# Mutational analysis of a minibinder against a heme-binding protein

The target was a heme-binding protein from Pseudomonadota.

Target sequence: MCKTLAHFSAFTQLEYCGVFFPVQKEFAMFARLSSLRSVLCASTILIWSSASIAQPLLRPTLDLASARQIAAGCEAFALKQGWHMVVAIDDAAGQLLHFARMDDALPVSTGVAQLKANTAAGLRLSTRQVREAVKSNQGAQYIPGITVVAGGLPIADAHGQVIGSIGVSGGSEDQDEQCAQAGLAAISFN

Starting binder sequence: EYYYAYMAMNAEELRKFIAFFEKTYRELYGDGGASEETLRKYERAMEFYERQLKKLEEEEAAQ

Folding the sequences together gives this model.
């Protein structure tokens, strides 16, 4: 009974069915060839057809131009507030893509901003959300490269895929988050 | 088109972000400071966030 196959076709769009690979039709002129050669050609074509579905995993990642705009948005907001921020922006793999240190920012904020960005990219959560998540496993906050201090946000595309992160340090937790949010807001209308 | 959207966990978080987003736009561009292109991008982003908010509100109401 093929109930499962009907289930597959309903909303999964398994439109491979009903599509004949034209390669098989066009080269099935076997009547003129020796039977052994025709069989070998058909087998080769079928093997090639079945191998063609494997593809590498593709993942979107933040580009440098967008990272610069996001950082500039936080810096502009911080300047208006009188804050001195460090902004670190990572790509989807948690690798530093862009870094900005405002004049008079605290030296310690250089490392803290990067740690917040690393945490948000690596866990795909804000560092405030990570703080909530580790309440059920307090040892997790001591894993090297993790921070539970707010000011790290994931950056997502319009489809909700996390493509990078922003980490901000230099103010209170709320101020750092607001600067990060201002950066994301600025890129959204620029 | 890409929107670099804030990842909200629930409707309450998204409402707070939308309020901050509107406030940030006003502080950066004020009265009459935005170009037509900037205004259009702002409106498009607001439409995106409002759609996401509606989805979250419907999901929460269904529980």
């Amino acid at each position: 009974m093929c109930k499962t196959l009907a289930h597959f076709s309903a909303f999964t769009q398994l439109e491979y069915c009903g599509v004949f690979f034209p390669v098989q039709k066009e080269f099935a002129m076997f009547a003129r060839l020796s039977s052994l050669r025709s069989v070998l050609c058909a087998s080769t074509i079928l093997i090639w057809s079945s191998a063609s579905i494997a593809q590498p995993l593709l993942r979107p990642t933040l580009d440098l131009a967008s990272a610069r705009q996001i950082a500039a948005g936080c810096e502009a907001f911080a300047l208006k507030q009188g804050w001195h921020m460090v902004v670190a922006i990572d790509d989807a793999a948690g690798q530093l893509l862009h870094f900005a240190r405002m004049d008079d920012a605290l030296p310690v904020s250089t490392g803290v901003a990067q740690l917040k960005a690393n945490t948000a990219a690596g866990l795909r959560l804000s560092t405030r959300q990570v703080r909530e998540a580790v309440k059920s496993n307090q040892g997790a906050q001591y894993i090297p490269g993790i921070t539970v201090v707010a000011g790290g946000l994931p950056i997502a595309d319009a489809h909700g895929q996390v493509i990078g992160s922003i980490g901000v340090s230099g103010g209170s937790e709320d101020q750092d988050e607001q600067c990060a949010q201002a950066g994301l807001a600025a890129i959204s209308f620029n | 088109e890409y929107y670099y959207a804030y990842m909200a966990m629930n409707a309450e978080e998204l409402r707070k972000f939308i309020a901050f987003f509107e406030k940030t736009y006003r502080e950066l561009y004020g009265d009459g400071g935005a170009s037509e292109e900037t205004l259009r991008k702002y409106e498009r982003a607001m439409e995106f966030y409002e759609r996401q908010l509606k989805k979250l509100e419907e999901e929460e109401a269904a529980q």

All structures and binding changes described here were computational predictions, not laboratory measurements.

## The binder's amino-terminal loop and helices

The first candidate combined p.Tyr2Lys, p.Phe20Trp, p.Glu27Leu and p.Phe48Leu, and its predicted interface was less stable than that of the starting design, the initial baseline. Neither binder could be placed reliably on the target, so contacts offered no explanation.

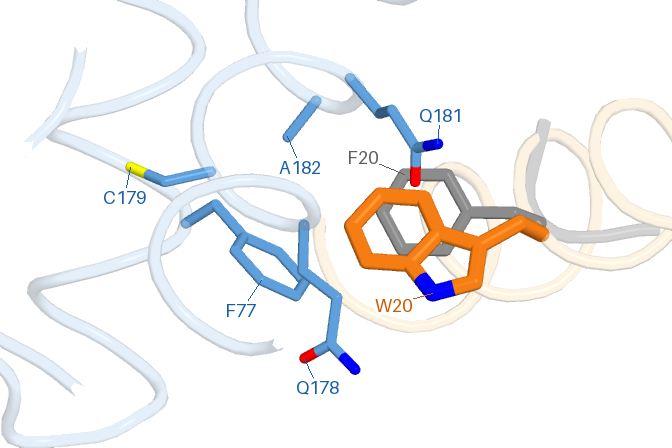
The p.Phe20Trp mutation with target Phe77, Gln178, Gln181 and Ala182, showing the old side chain in gray, the new in orange and target residues in blue. Each close-up shows one of several predicted models, with close polar atoms joined by dashes; the description keeps to bonds found in a majority of the models.

Swapped into the baseline, p.Tyr3Leu, p.Phe20Gly, p.Leu28Phe and p.Tyr49Gly impaired predicted binding. Glycine tends to destabilize helices, and both new glycines fell within them, but the binder's position remained too uncertain to establish a cause.

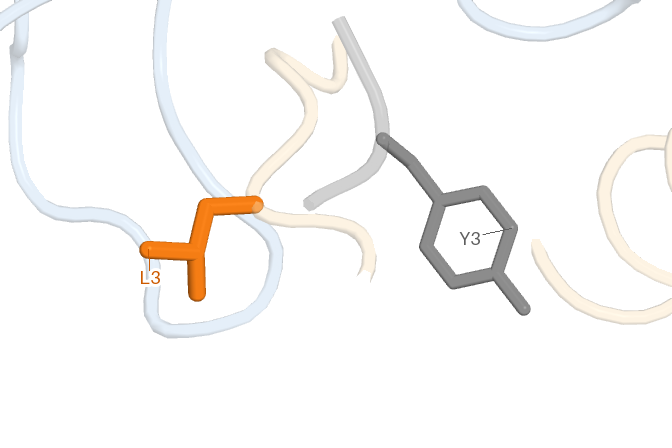
The p.Tyr3Leu mutation, with the old binder overlaid on the new pose and no target residue near enough to draw.

Carrying p.Tyr3Leu, p.Leu28Val and p.Tyr42Phe, the binder formed a predicted interaction that roughly matched the baseline's. These fairly conservative changes still yielded no well-defined complex, and the starting design was kept.

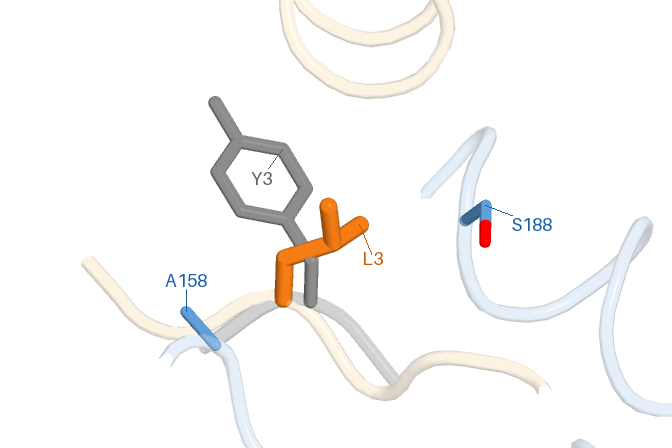
The p.Tyr3Leu mutation with target Ala158 and Ser188.

In silico, the affinity of the p.Tyr2Asp, p.Met7Pro and p.Thr24Val candidate improved greatly, making it the baseline. A defined pose emerged, in which the binder's loop residue Pro7 lay against target Leu153 and Leu184, and Val24, in its first helix, against target Phe77, Ala182 and Ala185. Proline may have stiffened the loop, while exchanging threonine's hydroxyl for a methyl plausibly suited a nonpolar patch. Binder Asp2 made no lasting contact, although no mutation's contribution was isolated.

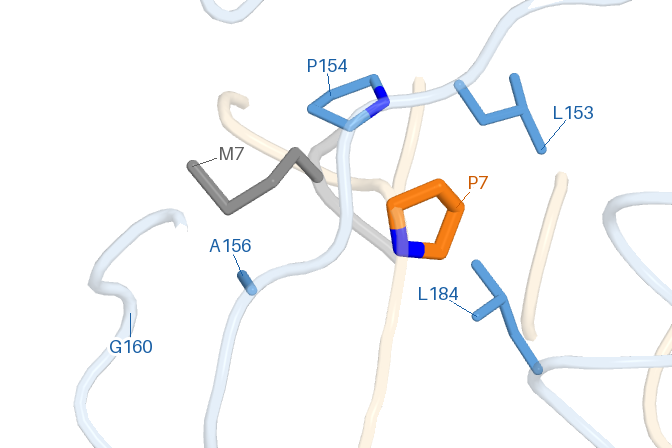
The p.Met7Pro mutation with target Leu153, Pro154, Ala156 and Leu184.

## Contacts along the target's strand and terminal helix

In the screen, p.Tyr3His, p.Glu13Trp, p.Phe17His and p.Phe21Met were together predicted to weaken binding severely. In the binder's loop, His3 lost tyrosine's packing on target Ser66 and Ile187. In its first helix, Trp13 left target Gln129, His17 only grazed target Gln181 where phenylalanine had also covered Leu184 and Ala185, and Met21 kept target Ala185 but lost Ser188 and Phe189. Reduced nonpolar coverage of the target's terminal helix probably contributed.

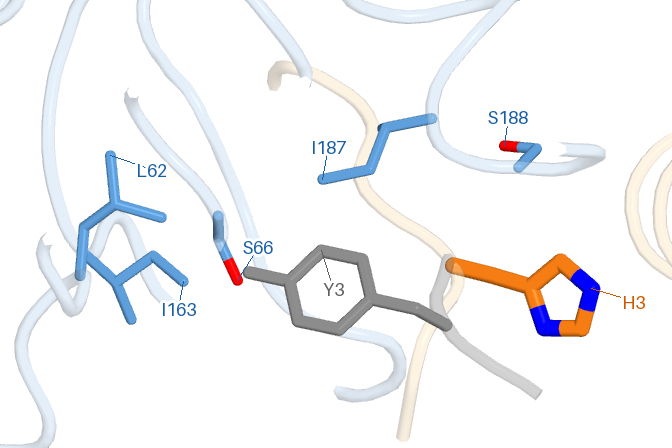
The p.Tyr3His mutation with target Leu62, Ser66, Ile187 and Ser188.

The model estimated that p.Ala5Ile, p.Phe20Ile, p.Lys23Glu and p.Ala45Lys boosted binding, and this candidate became the baseline. Binder Ile5 packed on target Ile155, Leu184 and Ile187, which alanine had only brushed, plausibly filling a hydrophobic gap. Binder Lys45, in the second helix, likewise reached target Ser188 more fully, and binder Tyr4 gained a backbone hydrogen bond with target Ala158. These gains may have outweighed the loss of target Phe77 from binder positions 20 and 23; Ile20 still met target Gln181 and Ala182.

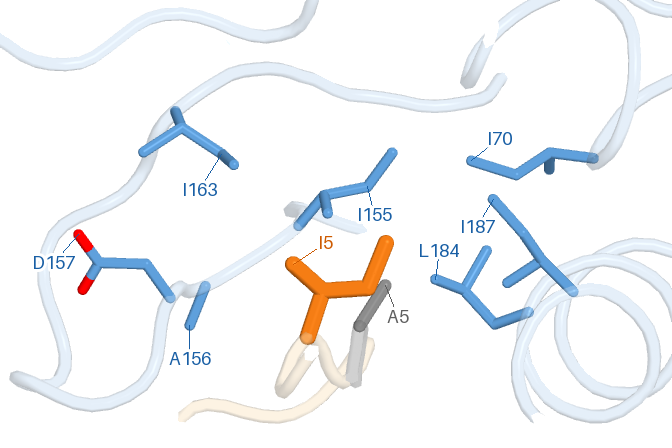
The p.Ala5Ile mutation with target Ile155, Ala156, Leu184 and Ile187.

After p.Met9Glu, p.Phe17Trp and p.Gln52Leu, the predicted interface was much less stable. Binder Glu9 abandoned methionine's contacts with target Pro154 and Val162, a nonpolar surface ill suited to a carboxylate. Binder Trp17 kept phenylalanine's partners, and Leu52 lost only a marginal contact. The pose shifted, however, breaking the backbone hydrogen bonds from binder Tyr4 and Tyr6 to target Ala158 and Ala156, which may explain the decline.

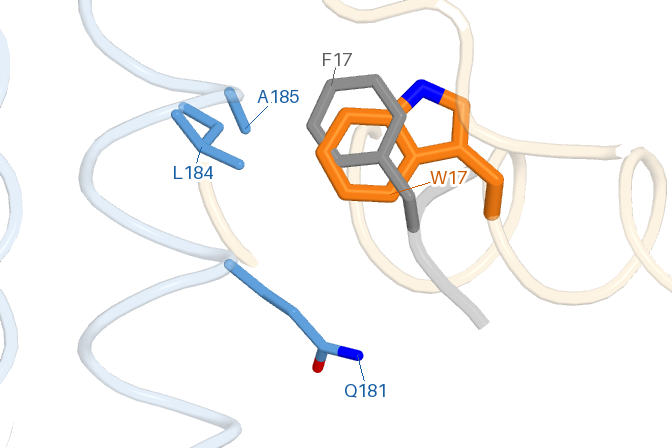
The p.Phe17Trp mutation with target Gln181, Leu184 and Ala185.

Introduced into the baseline, p.Pro7Ile, p.Ala8Pro and p.Tyr29Arg sharply impaired predicted binding. Binder Ile7 retained none of proline's packing on target Leu153, Gln181 and Leu184, suggesting that hydrophobicity alone was insufficient, and binder Pro8 merely skimmed target Gln129. Moving the proline along by one residue may have reshaped the loop. Binder Arg29 also gave up tyrosine's contact with target Phe189.

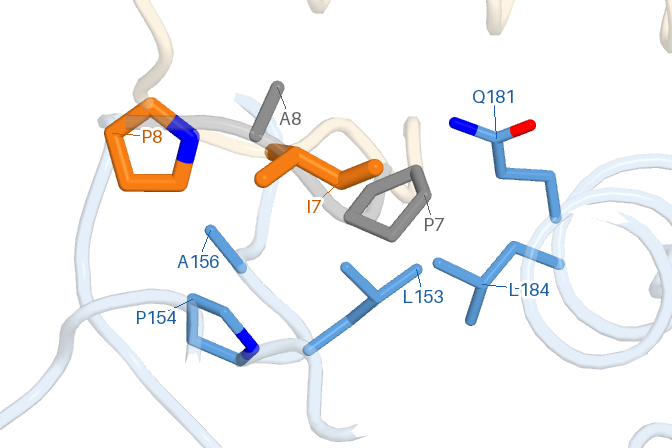
The p.Pro7Ile and p.Ala8Pro mutations with target Leu153, Pro154, Gln181 and Leu184.

With p.Tyr6Phe, p.Ile20Val and p.Tyr42Lys, the modelled interaction was weaker than the baseline's. Binder Val20 and Lys42 kept their predecessors' partners, but Phe6 lost both the packing and the backbone hydrogen bond to target Ala156. Because that bond did not involve tyrosine's hydroxyl, its loss suggested a subtle repositioning of the loop.

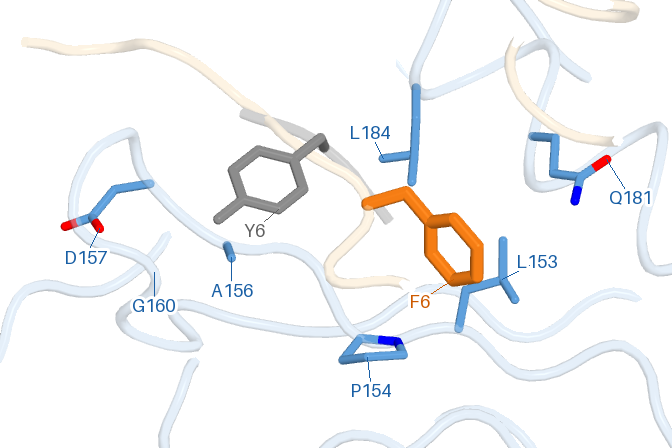
The p.Tyr6Phe mutation with target Leu153, Pro154, Ala156 and Leu184.

Computed affinity for the p.Tyr25His, p.Glu27Thr and p.Tyr49Met candidate declined steeply. Binder His25 still met target Phe189, while Met49 lost a faint contact with target Ser188. Binder Thr27 touched target Phe77 and Lys80 but, being uncharged, could not preserve glutamate's salt bridge to that lysine. The pose also moved, separating binder Tyr4 and Ile5 from target Ala158 and Ile155, so the damage may have extended beyond the mutated sites.

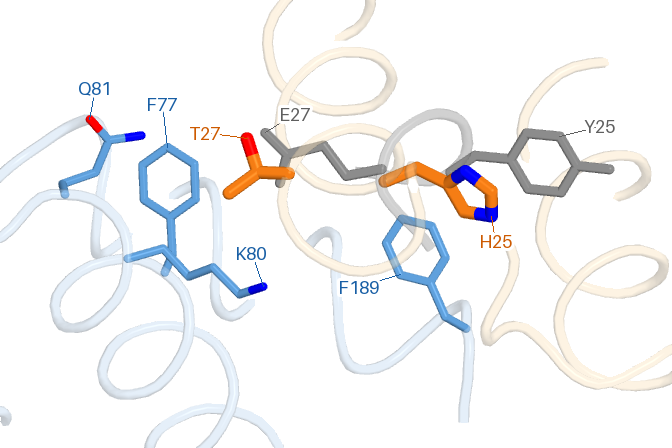
The p.Glu27Thr and p.Tyr25His mutations with target Phe77, Lys80, Gln81 and Phe189.

## The binder's loop and its neighbouring helix

Together, p.Tyr3Glu, p.Tyr4Asn and p.Tyr29Phe were predicted to weaken binding. Binder Phe29 stayed on target Phe189. In the loop, however, Glu3 lost tyrosine's hydrogen bond to target Ser66 and packing on Ile187, and Asn4 detached from target Ala158. Binder Ile5 also left target Ile155 and Leu184, suggesting that two adjacent polar replacements had loosened the segment.

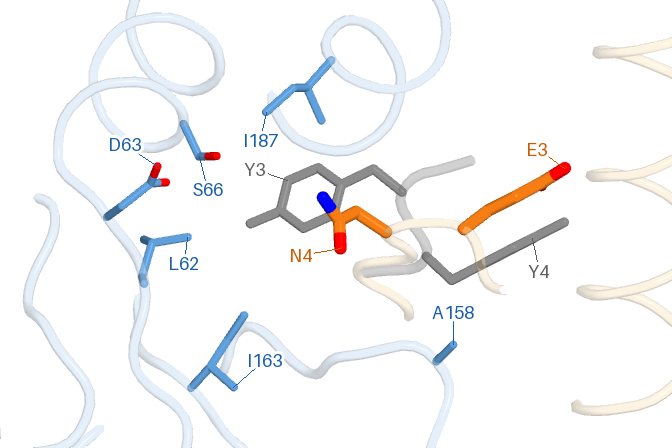
The p.Tyr3Glu and p.Tyr4Asn mutations with target Leu62, Ser66, Ala158 and Ile187.

The model estimated that p.Tyr3Asp, p.Asn10Ser, p.Glu27Asp and p.Gln52Arg greatly diminished binding. Binder Asp27 preserved the salt bridge with target Lys80, and Ser10 and Arg52 shed only marginal contacts. Binder Asp3 gave up target Ser66 and Ile187, while the nearby Tyr4, Ile5 and Pro7 each lost a contact. The loop appeared less securely seated, but no single mutation could be blamed.

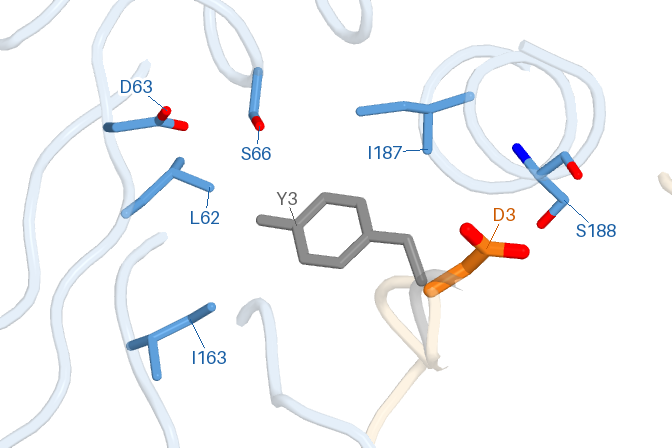
The p.Tyr3Asp mutation with target Leu62, Ser66, Ile187 and Ser188.

The modelled interface after p.Ile5Ala, p.Pro7Met and p.Tyr25Phe was far less stable. Binder Phe25 remained against target Phe189, but the two loop reversions vacated the surface formed by target Leu153, Ile155, Leu184 and Ile187. The pose changed, and the backbone bonds to target Ala156 and Ala158 disappeared. This was consistent with binder Ile5 and Pro7 jointly holding the loop in place.

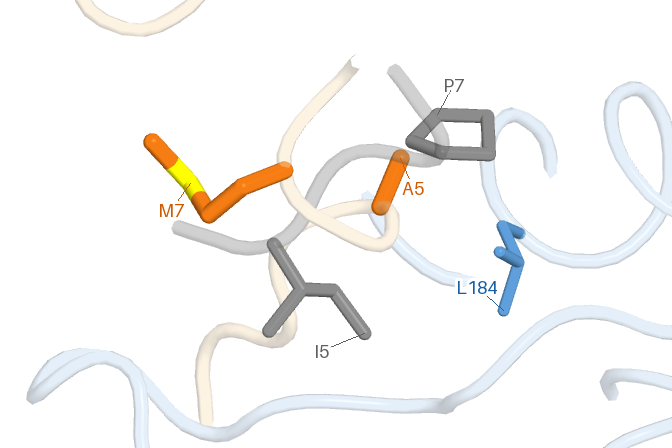
The p.Ile5Ala and p.Pro7Met mutations with target Leu184, the old binder overlaid on the new pose.

Placed in the baseline, p.Pro7Val, p.Glu13Leu and p.Glu27Asp strongly impaired predicted binding. Binder Val7, like isoleucine before it, made no persistent contact. Binder Leu13 exchanged glutamate's hydrogen bond to target Ser126 for packing on target Leu153 and a backbone hydrogen bond to Gln181, while binder Asp27 again kept the salt bridge. The new contacts apparently did not compensate for those lost.

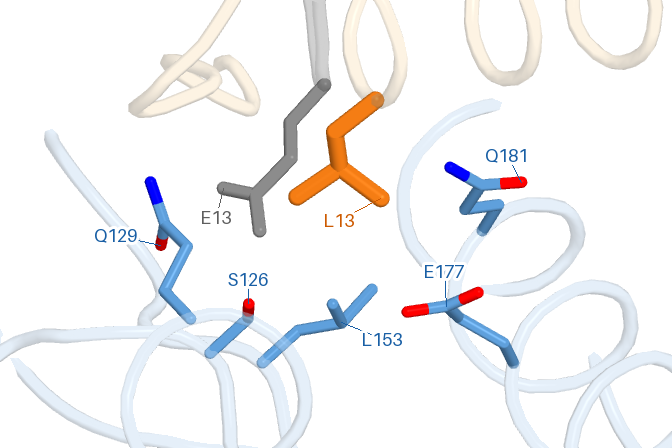
The p.Glu13Leu mutation with target Ser126, Gln129, Leu153 and Gln181.

Bearing p.Ile5Thr, p.Tyr6Leu, p.Phe21Met and p.Tyr49Lys, the binder formed a much weaker predicted interaction. In an altered pose, the more polar binder Thr5 left isoleucine's hydrophobic site, and Leu6 moved from target Ala156 to Leu153 and Gln181, losing its backbone bond. Binder Met21 lost target Phe189, and Lys49 made no stable contact. Both the loop and the helical face therefore seemed compromised.

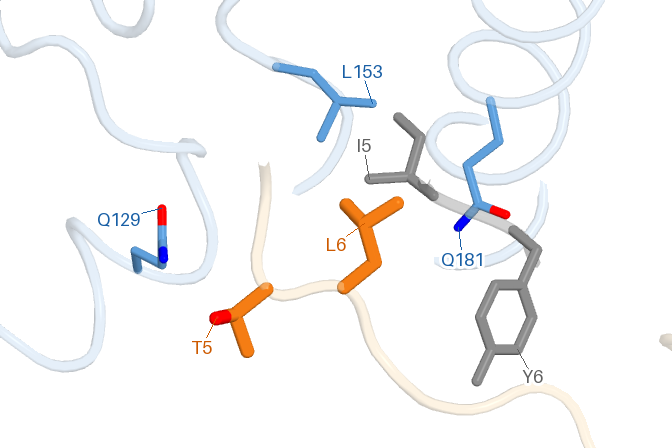
The p.Ile5Thr and p.Tyr6Leu mutations with target Gln129, Leu153 and Gln181, the old binder overlaid on the new pose.

In silico, affinity declined with p.Pro7Arg, p.Asn10Ser and p.Phe21Met. Binder Met21 retained phenylalanine's partners this time, and Ser10 lost little. Binder Arg7 rested on target Ala156 instead of proline's site, and the pose shifted, pulling binder Ile5 from target Ile155. New contacts between binder Tyr4 and target Leu62 and Ser66 may have limited the cost.

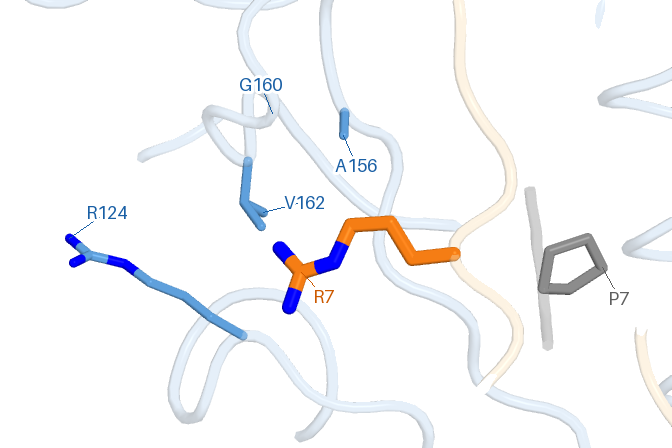
The p.Pro7Arg mutation with target Arg124, Ala156, Gly160 and Val162, the old binder overlaid on the new pose.

In the screen, p.Tyr3Asp, p.Tyr4Ile and p.Met9Ser were predicted to strengthen binding, and all were carried forward. The loop appeared to slide along the target's strand. Binder Ile4 left target Ala158 for Ile187, which binder Asp3 had vacated, and binder Ile5 took over the backbone bond to target Ala156 from Tyr6. Binder Tyr6 now covered target Leu153 and Leu184, while Ser9 traded methionine's nonpolar partners for target Gln129. Since p.Tyr3Asp had also appeared in a much poorer candidate, its effect probably depended on the accompanying mutations.

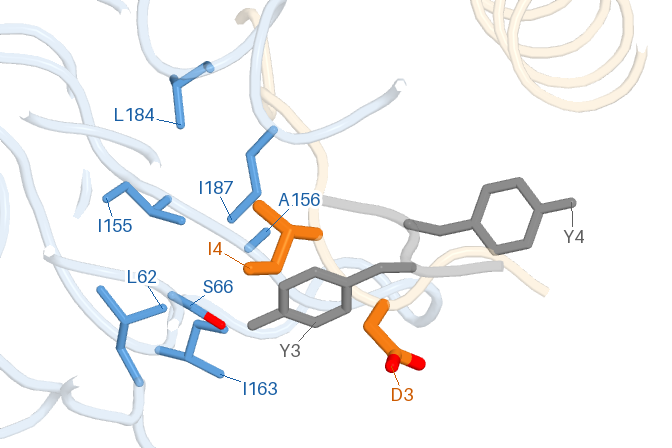
The p.Tyr4Ile and p.Tyr3Asp mutations with target Ser66, Ile155, Ala156 and Ile187.

## The resulting interface

This last candidate was the best overall, with a confidently modelled interface and far better predicted binding than the starting design.

Final binder sequence: EDDIIYPASNAEELRKFIAIFEEVYRELYGDGGASEETLRKYERKMEFYERQLKKLEEEEAAQ

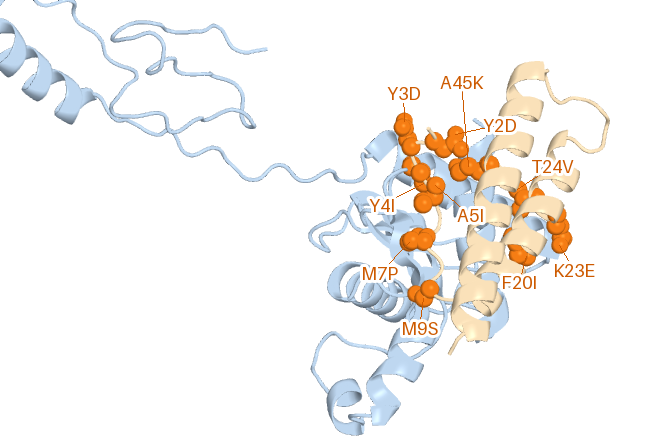
The final complex, with the target in pale blue, the binder in pale orange and side chains differing from the start as orange spheres.

The predictions favored a binder loop that paired its backbone with target Ala156 and covered the adjoining hydrophobic surface. Branched aliphatic residues at binder positions 4 and 5, tyrosine at 6 and proline at 7 supplied this, with Pro7 finally resting on target Pro154, Ile155 and Ala156.

They also favored a nonpolar helical face, with aromatic binder Phe17 and Phe21 and aliphatic Ile20 and Val24 against the target's terminal helix, and Val24 additionally reaching target Phe77. Binder Tyr25, Tyr29 and Tyr42 surrounded target Phe189. Polar side chains suited the rim, where binder Asn10, Glu13, Lys41 and Lys45 formed hydrogen bonds to target Gln129, Ser126, the Asn190 backbone and Ser188, respectively. Binder Glu13 and Lys16 remained near like charges on target Glu177 and Arg128.

Although mutations were never tested singly, the predictions argued against replacing binder Pro7, placing small or polar residues at position 5, exchanging Tyr6, Phe17 or Phe21, or removing the loop's contact with target Ile187 without supplying another.